# Designing a nanobody against the SIP domain-containing protein from *Citricoccus*

The target is a SIP domain-containing protein from *Citricoccus*; the sequence may be one domain of it. The binder is a nanobody. Residues are numbered sequentially along each chain shown, not by an antibody scheme.

Target sequence: MSGASHFLFVGDHRDVELIARILATLPDTSYGQVFIEVPSDQCIVPIAAPQGMTVHWLLNSPQDAPAAPGDRALQALNAWAVEWMADHLTGHDLPYLMWVGCHGNLGVSERCRDLSAVNGELHLHHPHFH

Starting nanobody, the first template: QVQLQQSGGGLVQAGGSLRLSCAASGRTDDVFAAGWFRQAPGKEREFVGGILTYFGSTTYADSVRGRFTISRDDAKATVYLQMNSLKPEDTAVYYCATLSRVDLSTSEEDYDIWGQGTQVTVSS

Backbone model:
Amino acid sequence: MSGASHFLFVGDHRDVELIARILATLPDTSYGQVFIEVPSDQCIVPIAAPQGMTVHWLLNSPQDAPAAPGDRALQALNAWAVEWMADHLTGHDLPYLMWVGCHGNLGVSERCRDLSAVNGELHLHHPHFH
Amino acid sequence: QVQLQQSGGGLVQAGGSLRLSCAASGRTDDVFAAGWFRQAPGKEREFVGGILTYFGSTTYADSVRGRFTISRDDAKATVYLQMNSLKPEDTAVYYCATLSRVDLSTSEEDYDIWGQGTQVTVSS
């Protein structure tokens, strides 16, 4: 891989181990964002990643419904898409490499399908655990 | 440890199609990239194409771009090489190989685990 690649990781507390393993194998030139939703700050752990990768921990609040994990992660995915993909809604070769977990969150799965349907060249992997 | 079992291949006329399979077993969650290589008689092994298994990103050698497509089936831990519009020059033993890091290297020496190879013969 010549040149730097822009990665996005989105997950919940169940995805931390896999995300950390993938991050440990990225080229040193990698850059991008990691969003991990956790139920409490006690779930926050050190994650080794290339210097260009920023890890963002998303805490549930006591006032959130104890609903399926991933609603905060979905909000982060949507905000990220606005920031980085606003001019690439259709027909463009998007330079992002995206991994999105949050097994069982239907909103996350629907958003991933919508993003992939709008641009078939998007490199987004969302494991379907349904 | 990861083991690779290849299938597919055979004899086909020019213009035809074949699909090769590379099934991984063992610690398959350690496969972060897969590559296809080929070796024609009297030539060195050359890169054909590769895929980042956790992202779906692919790359291809210029000689096959537009004719060959790499895909994966995560449930079967299998990577495929769909070969269309085959030419006699595509005749070779095809190998799949895997990496335990996120890299689409074109250098065979970077790959950790190799399949056994399968013969593809394209007659004119």

All structures and binding effects described here are computed by a structure prediction model; none has been measured in a laboratory.

## 1. F55I + L104F

This variant changes F55 in CDR2 to isoleucine and L104 in CDR3 to phenylalanine. It is expected to be a far weaker binder, so the template stands. In the template, F55 fills a greasy patch of the target made by F7, F9, I22, L97, M98 and W99, while L104 only grazes target M1. The variant yields no pose that can be trusted. Isoleucine is greasy too, but smaller and not aromatic, which may leave the patch poorly filled. The part played by L104F is not separable.

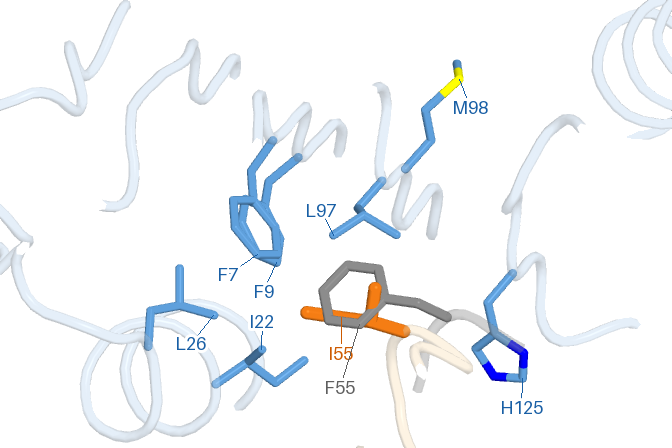
F55I in close-up, with the old side chain gray, the new one orange and target residues including F7, F9, L97 and M98 blue. The close-ups each come from a single predicted structure, whose polar contacts are dashed; a bond that most other predictions lack is treated as absent in the text.

## 2. F32I + D103S

Here F32 in CDR1 becomes isoleucine and D103 in CDR3 becomes serine. The variant underperforms the template by a wide margin in silico and is dropped. F32 lies against target R21 and T25; D103 makes only slight contact with M1. No reliable placement emerges for either new residue. Losing the aromatic ring over R21 is a plausible cause, since D103 has little contact to lose, but the two substitutions are not tested apart.

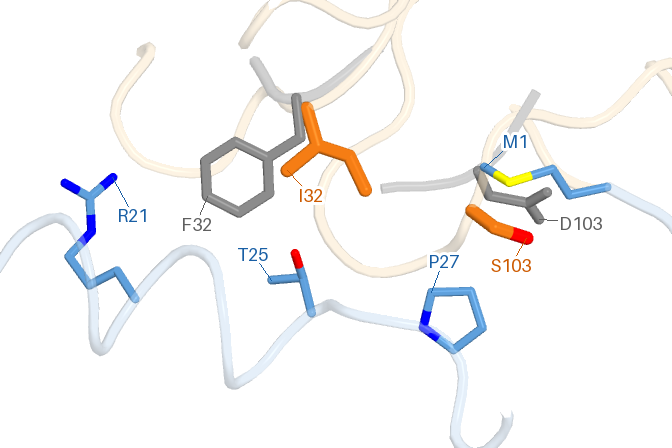
F32I and D103S laid onto the earlier design's pose, near target residues M1, R21, T25 and P27.

## 3. F55R + G56A

Both substitutions are in CDR2: F55 becomes arginine and its neighbour G56 becomes alanine. A large predicted loss follows, and the template is kept. F55 sits among F7, F9, I22, L97, M98 and W99 of the target, and G56 lies lightly beside H123. The model finds no dependable interface for the variant. A likely reason is that arginine brings a positive charge to a mostly greasy surface, though G56A may also contribute.

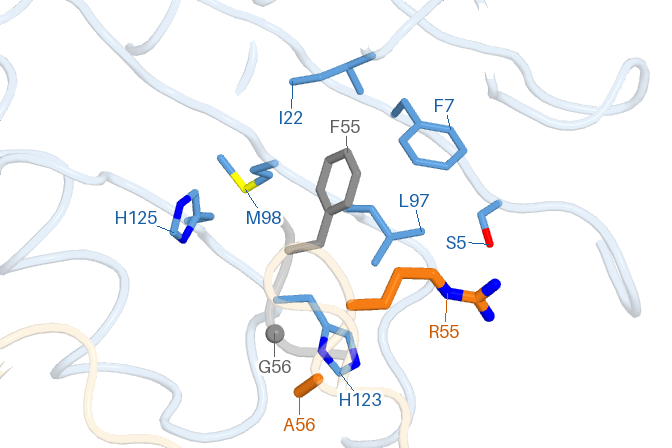
F55R and G56A beside target residues F7, I22, L97, M98 and H123.

## 4. S57R + E108P

S57, in CDR2, becomes arginine, and E108, in CDR3, becomes proline. The variant is predicted to bind about as well as the template, which therefore remains. S57 touches target H123; R57 still does and also reaches L97. E108 has no lasting contact before or after the change. Elsewhere, the binder's D103 gains a hydrogen bond to the backbone of M1. The longer side chain covers more of the target, yet these additions bring no predicted improvement.

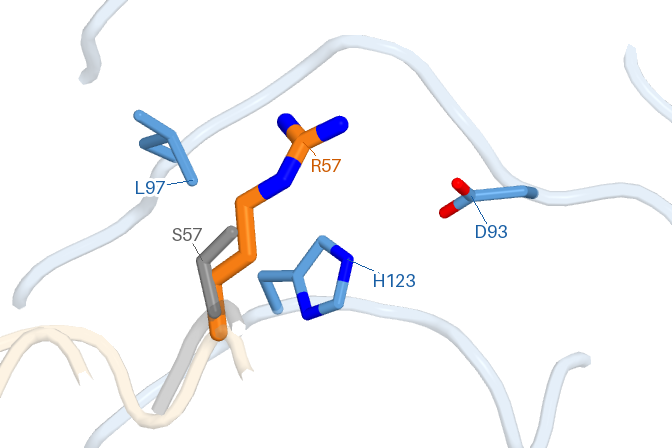
S57R close to target residues D93, L97 and H123.

## 5. S57Q + L99S

This time S57 becomes glutamine, while L99 in CDR3 becomes serine. The variant is expected to be a weaker binder and is not carried forward. Q57 touches both L97 and H123 on the target, one residue more than S57 does. L99 has no steady target contact in either form. What disappears is a hydrogen bond from the backbone of V102, in CDR3, to T25. That loss may explain the result, but which substitution causes it is unclear.

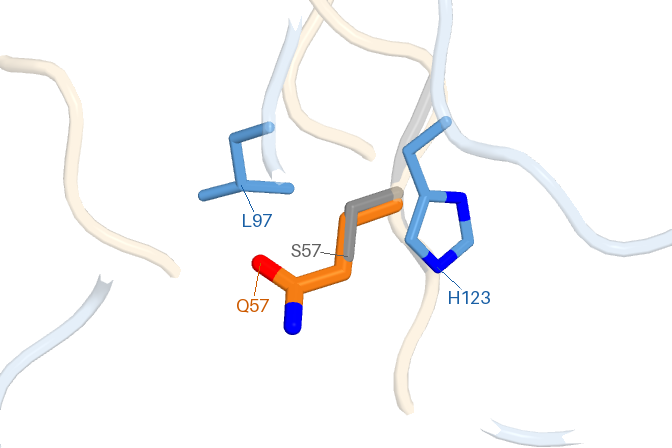
S57Q close to target residues L97 and H123.

## 6. Y54I + G56D + S57K

Three CDR2 substitutions come together: Y54 to isoleucine, G56 to aspartate and S57 to lysine. The prediction is level with the template, which stays in place. Y54 covers target L18, I22 and W99, whereas I54 keeps only I22. In exchange, D56 forms a hydrogen bond with H125, and K57 touches L97 as well as H123. F55 loses I22, and V102 loses its backbone-to-backbone hydrogen bond with T25. Gains and losses may roughly cancel.

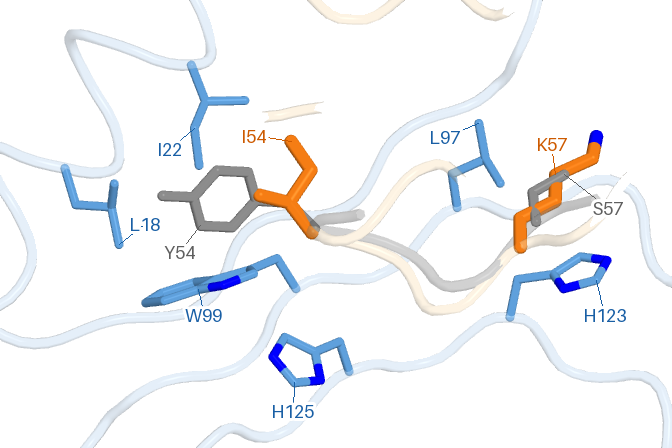
Y54I and S57K among target residues L18, I22, L97, W99, H123 and H125.

## 7. L52G + G56A + R101W

L52 and G56 in CDR2 become glycine and alanine, and R101 in CDR3 becomes tryptophan. In silico the variant falls far behind, and the template is unchanged. L52 lightly touches target M1 and L97, G56 is near H123, and R101 lies along T25. None of these contacts can be placed with confidence in the variant. Glycine removes the whole leucine side chain and tryptophan adds much bulk; either could be responsible.

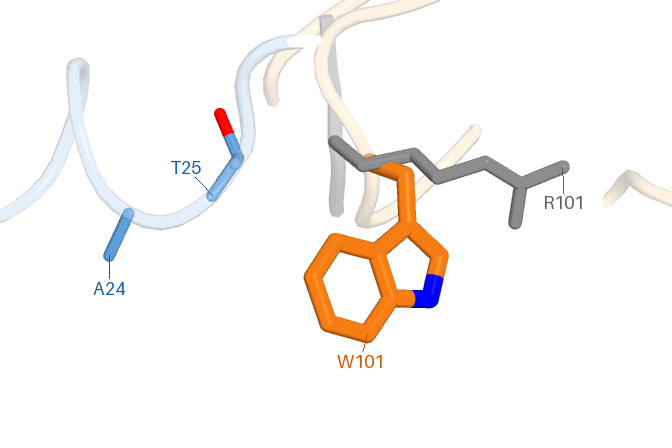
R101W laid onto the earlier design's pose, near target residues A24 and T25.

## 8. Y54F + R101E

Y54 becomes phenylalanine, and R101 becomes glutamate. The outcome is a large predicted loss, so neither substitution is kept. In the template, Y54 rests on target L18, I22 and W99, and R101 lies against T25. The variant has no trustworthy pose. Y54F removes only a hydroxyl, while R101E reverses a charge, but the contacts do not show which matters.

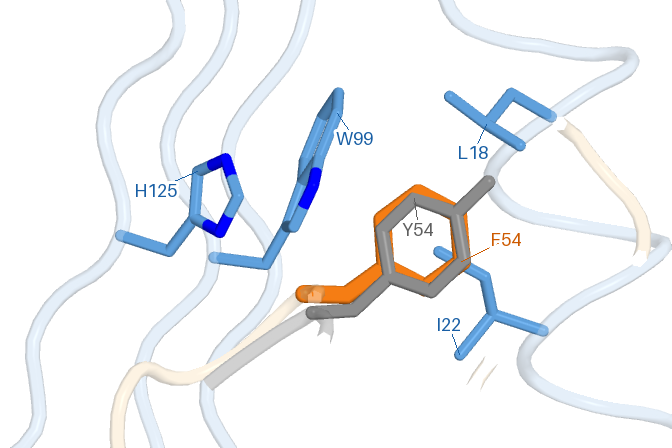
Y54F beside target residues L18, I22, W99 and H125.

## 9. T53L + S57K + V102S

T53 and S57 in CDR2 become leucine and lysine, and V102 in CDR3 becomes serine. This variant outperforms the template in silico and replaces it. V102 touches target F7 and L26 and bonds to T25 through its backbone. S102 gives up the greasy contacts, keeps a backbone-to-backbone hydrogen bond with T25 and adds one from its side chain. K57 reaches L97 and H123, while L53 only brushes H125. F55 also gains L26, and D103 gains P27. Serine's small polar side chain seems to suit T25, though the credit is shared.

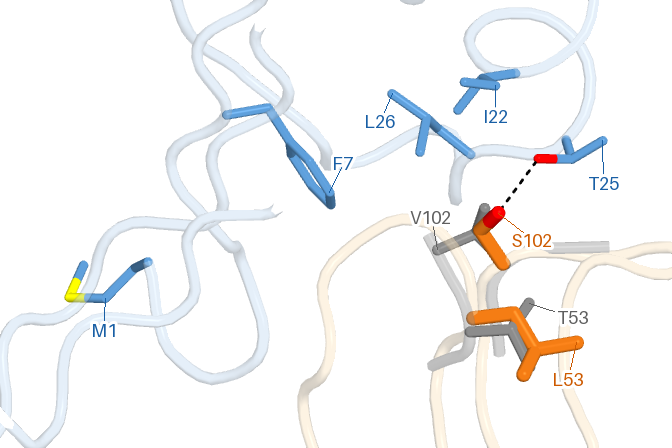
T53L and V102S near target residues M1, F7, I22, T25 and L26.

## 10. G56N + D112E

On the new template, G56 becomes asparagine and D112, in CDR3, becomes glutamate. A further predicted gain makes this variant the template. G56 barely meets H123; the side chain of N56 forms a hydrogen bond to the backbone of target L124. D112 touches nothing steadily, before or after, and keeps its negative charge. There is a cost: framework residue R72 loses its contact and hydrogen bond with H125. The new polar contact at N56 may outweigh it.

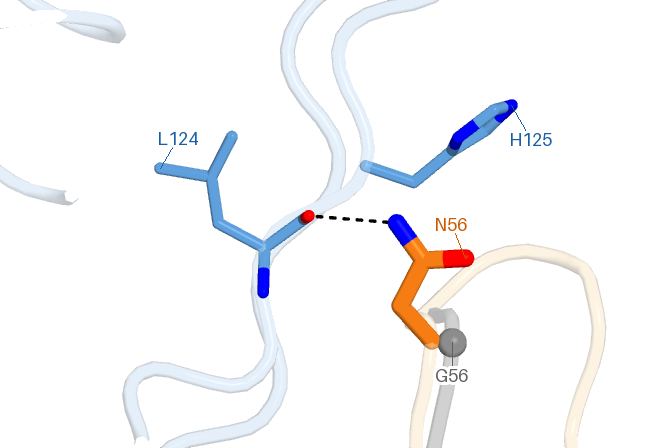
G56N beside target residues L124 and H125.

## 11. D29R + Y54L + L104F

D29 in CDR1 becomes arginine, Y54 becomes leucine and L104 becomes phenylalanine. The variant is expected to be a much weaker binder, and the template holds. D29 pairs its negative charge with target R21 and also bonds to it through its backbone. Y54 covers L18, I22 and W99; L104 has no steady contact. The variant has no interface worth trusting. Arginine facing R21 sets like charges together, a probable problem, but the other two substitutions may add to it.

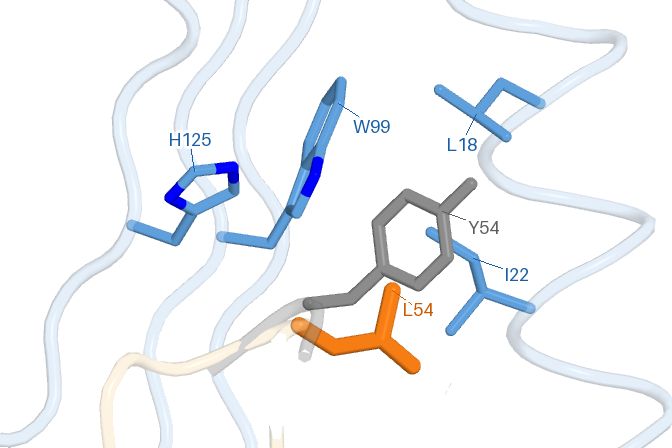
Y54L beside target residues L18, I22, W99 and H125.

## 12. F32W + S100N + D103I

F32 becomes tryptophan, and in CDR3 S100 becomes asparagine and D103 isoleucine. Predicted binding drops sharply, and the template is retained. Yet the listed contacts survive: W32 still covers target R21, I22 and T25, N100 still grazes T25, and I103 still touches P27. The contacts therefore do not explain the result.

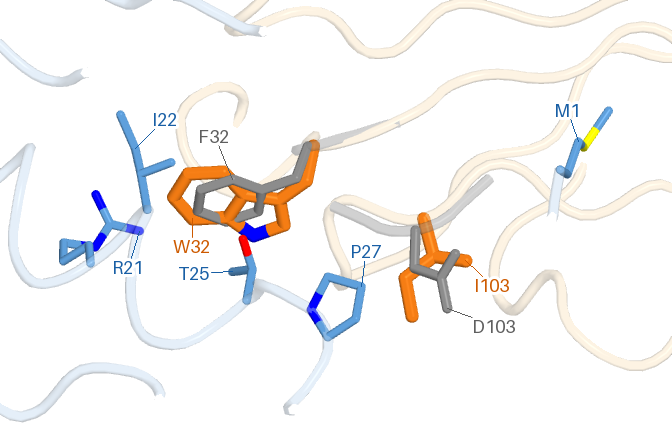
F32W and D103I among target residues M1, R21, I22, T25 and P27.

## 13. Y54I + D103Y

Y54 becomes isoleucine and D103 becomes tyrosine. The variant is a predicted improvement and becomes the template. I54 keeps target I22 but gives up L18 and W99, while Y103 stays against P27. Around them, F32 trades T25 for L18, and R72 regains its contact and hydrogen bond with H125. D29 loses its backbone hydrogen bond to R21, and F55 loses I22. An aromatic ring is a good partner for proline, which may favor Y103, but the two substitutions are not separated.

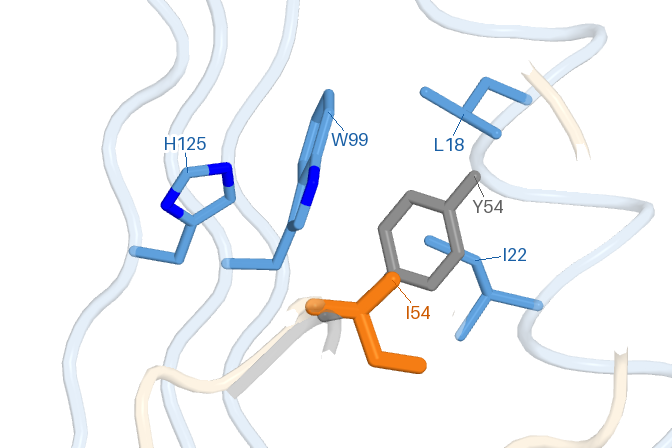
Y54I beside target residues L18, I22, W99 and H125.

## 14. D30F + I54V

D30 in CDR1 becomes phenylalanine, and I54 becomes valine. The variant underperforms in silico, leaving the template as it is. D30 forms a salt bridge with target R21; F30 still touches R21 but cannot pair with its charge, a likely reason for the loss. V54 keeps I22, although S102 no longer touches that residue.

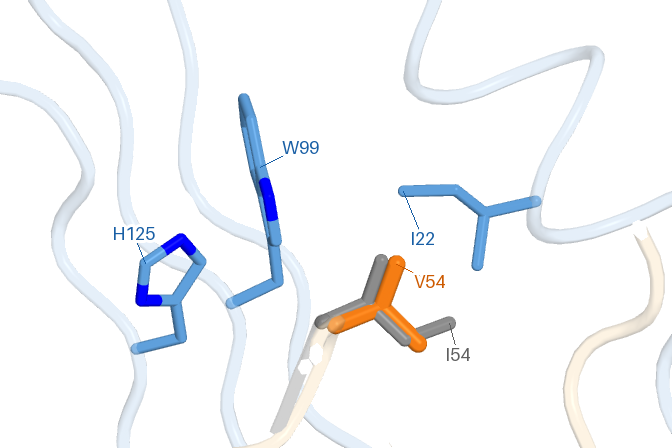
I54V beside target residues I22, W99 and H125.

## 15. D29N + I54P + F55V

D29 becomes asparagine, I54 proline and F55 valine. Binding is predicted to be weaker, and the template is kept. V55 retains target F7, L97 and M98 but loses F9, L26, W99 and a backbone-to-backbone hydrogen bond with L124. P54 still meets I22, and D29's light touch on L18 and R21 goes. D74 in the framework gains a hydrogen bond to H125, and S102 gains one, backbone to backbone, with T25. The smaller side chain at 55 probably fills the patch less well, though all three substitutions may contribute.

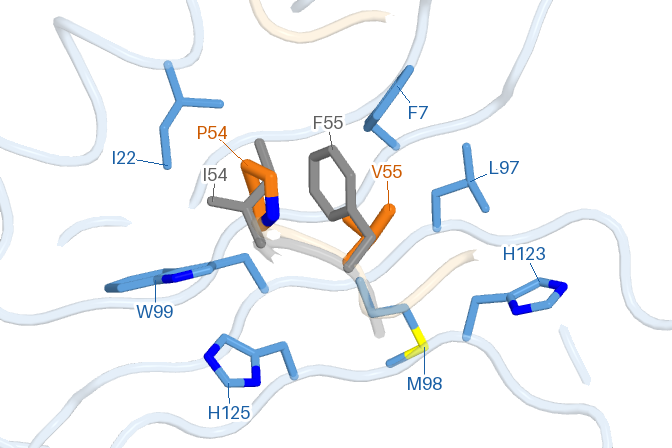
I54P and F55V among target residues F7, I22, L97, M98, W99, H123 and H125.

## 16. F32Y + S102D

F32 becomes tyrosine, and S102 becomes aspartate. The computed result is a steep loss, and the template stays. F32 lies on target L18, R21 and I22. S102 touches I22, T25 and L26, with hydrogen bonds to T25 and from its side chain to the backbone of I22. No credible pose remains. Aspartate adds both size and charge where a small neutral group fits, a possible cause, but F32Y is not ruled out.

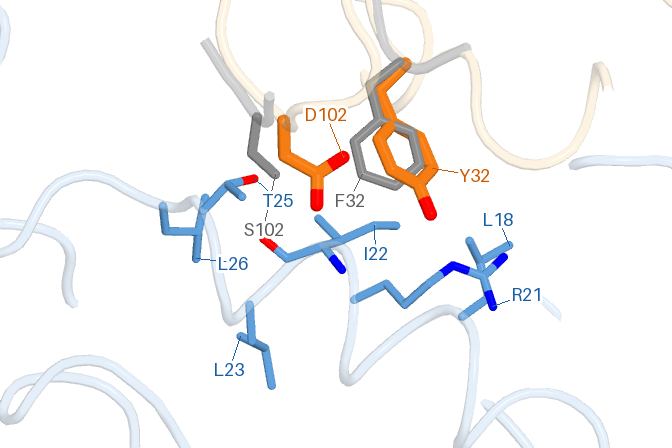
F32Y and S102D laid onto the earlier design's pose, near target residues L18, R21, I22, T25 and L26.

## 17. F32L + Y103L

F32 and Y103 both become leucine. The variant is expected to bind far more weakly and is rejected. L32 touches only T25, losing L18, R21 and I22. L103 keeps P27 and adds L26, and D29 regains a backbone hydrogen bond to R21. However, F55 loses L26, K57 loses L97, and S102 loses its hydrogen bond to the backbone of I22. Leucine lacks the flat ring that covers R21, which may weaken this end of the interface.

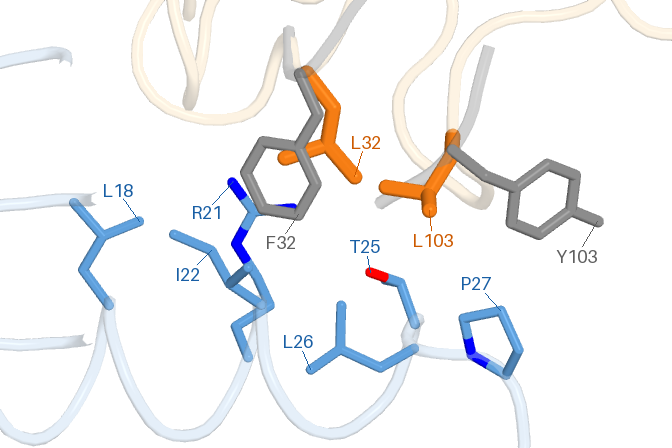
F32L and Y103L among target residues L18, R21, I22, T25, L26 and P27.

## The best design

The variant from section 13 remains the best. It carries T53L + Y54I + G56N + S57K + V102S + D103Y + D112E and is predicted to bind far better than the starting nanobody.

Final nanobody: QVQLQQSGGGLVQAGGSLRLSCAASGRTDDVFAAGWFRQAPGKEREFVGGILLIFNKTTYADSVRGRFTISRDDAKATVYLQMNSLKPEDTAVYYCATLSRSYLSTSEEDYEIWGQGTQVTVSS

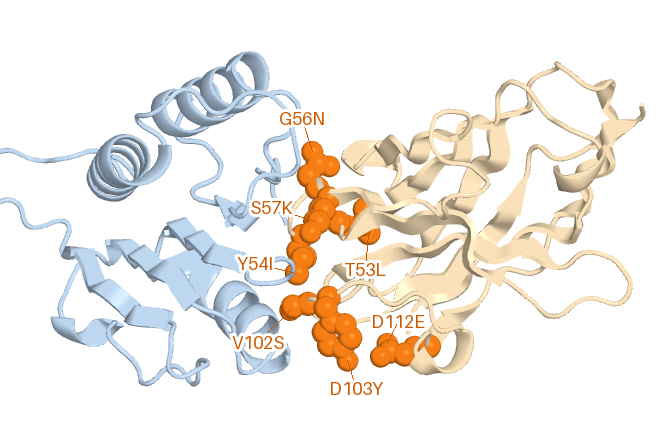
The whole final complex, with the target pale blue, the binder pale orange and the side chains that differ from the start shown as orange spheres.

## What this target wants from a binder

The predictions favor a large aromatic side chain at 55, set into the patch of F7, F9, L97, M98 and W99. Isoleucine, arginine and valine all appear in losing variants. They also favor phenylalanine at 32, over L18, R21 and I22: isoleucine, tryptophan, tyrosine and leucine each accompany a large loss. Every one of these variants has other substitutions, so the evidence is consistent rather than clean.

Target R21 calls for negative charge nearby. D30 supplies it in the final design, and the variants with D30F or D29R do worse.

Near T25 and the backbone of I22, a small polar residue such as S102 looks suitable; aspartate there comes with a large loss. At 103, tyrosine against P27 belongs to a gain, while serine, isoleucine and leucine belong to losses.

Around H123, L124 and H125, polar or positively charged side chains fit: N56, K57 and framework R72. Reach alone is not enough, since Q57 makes the same contacts as K57 in a weaker variant. At 54, isoleucine over I22 is acceptable, but the variants with phenylalanine, leucine, valine or proline all lose.

It is best to avoid shrinking F55, replacing F32, or placing positive charge against R21. Changes at R101 and L104 also deserve caution, as they occur only in variants with large predicted losses, though never alone.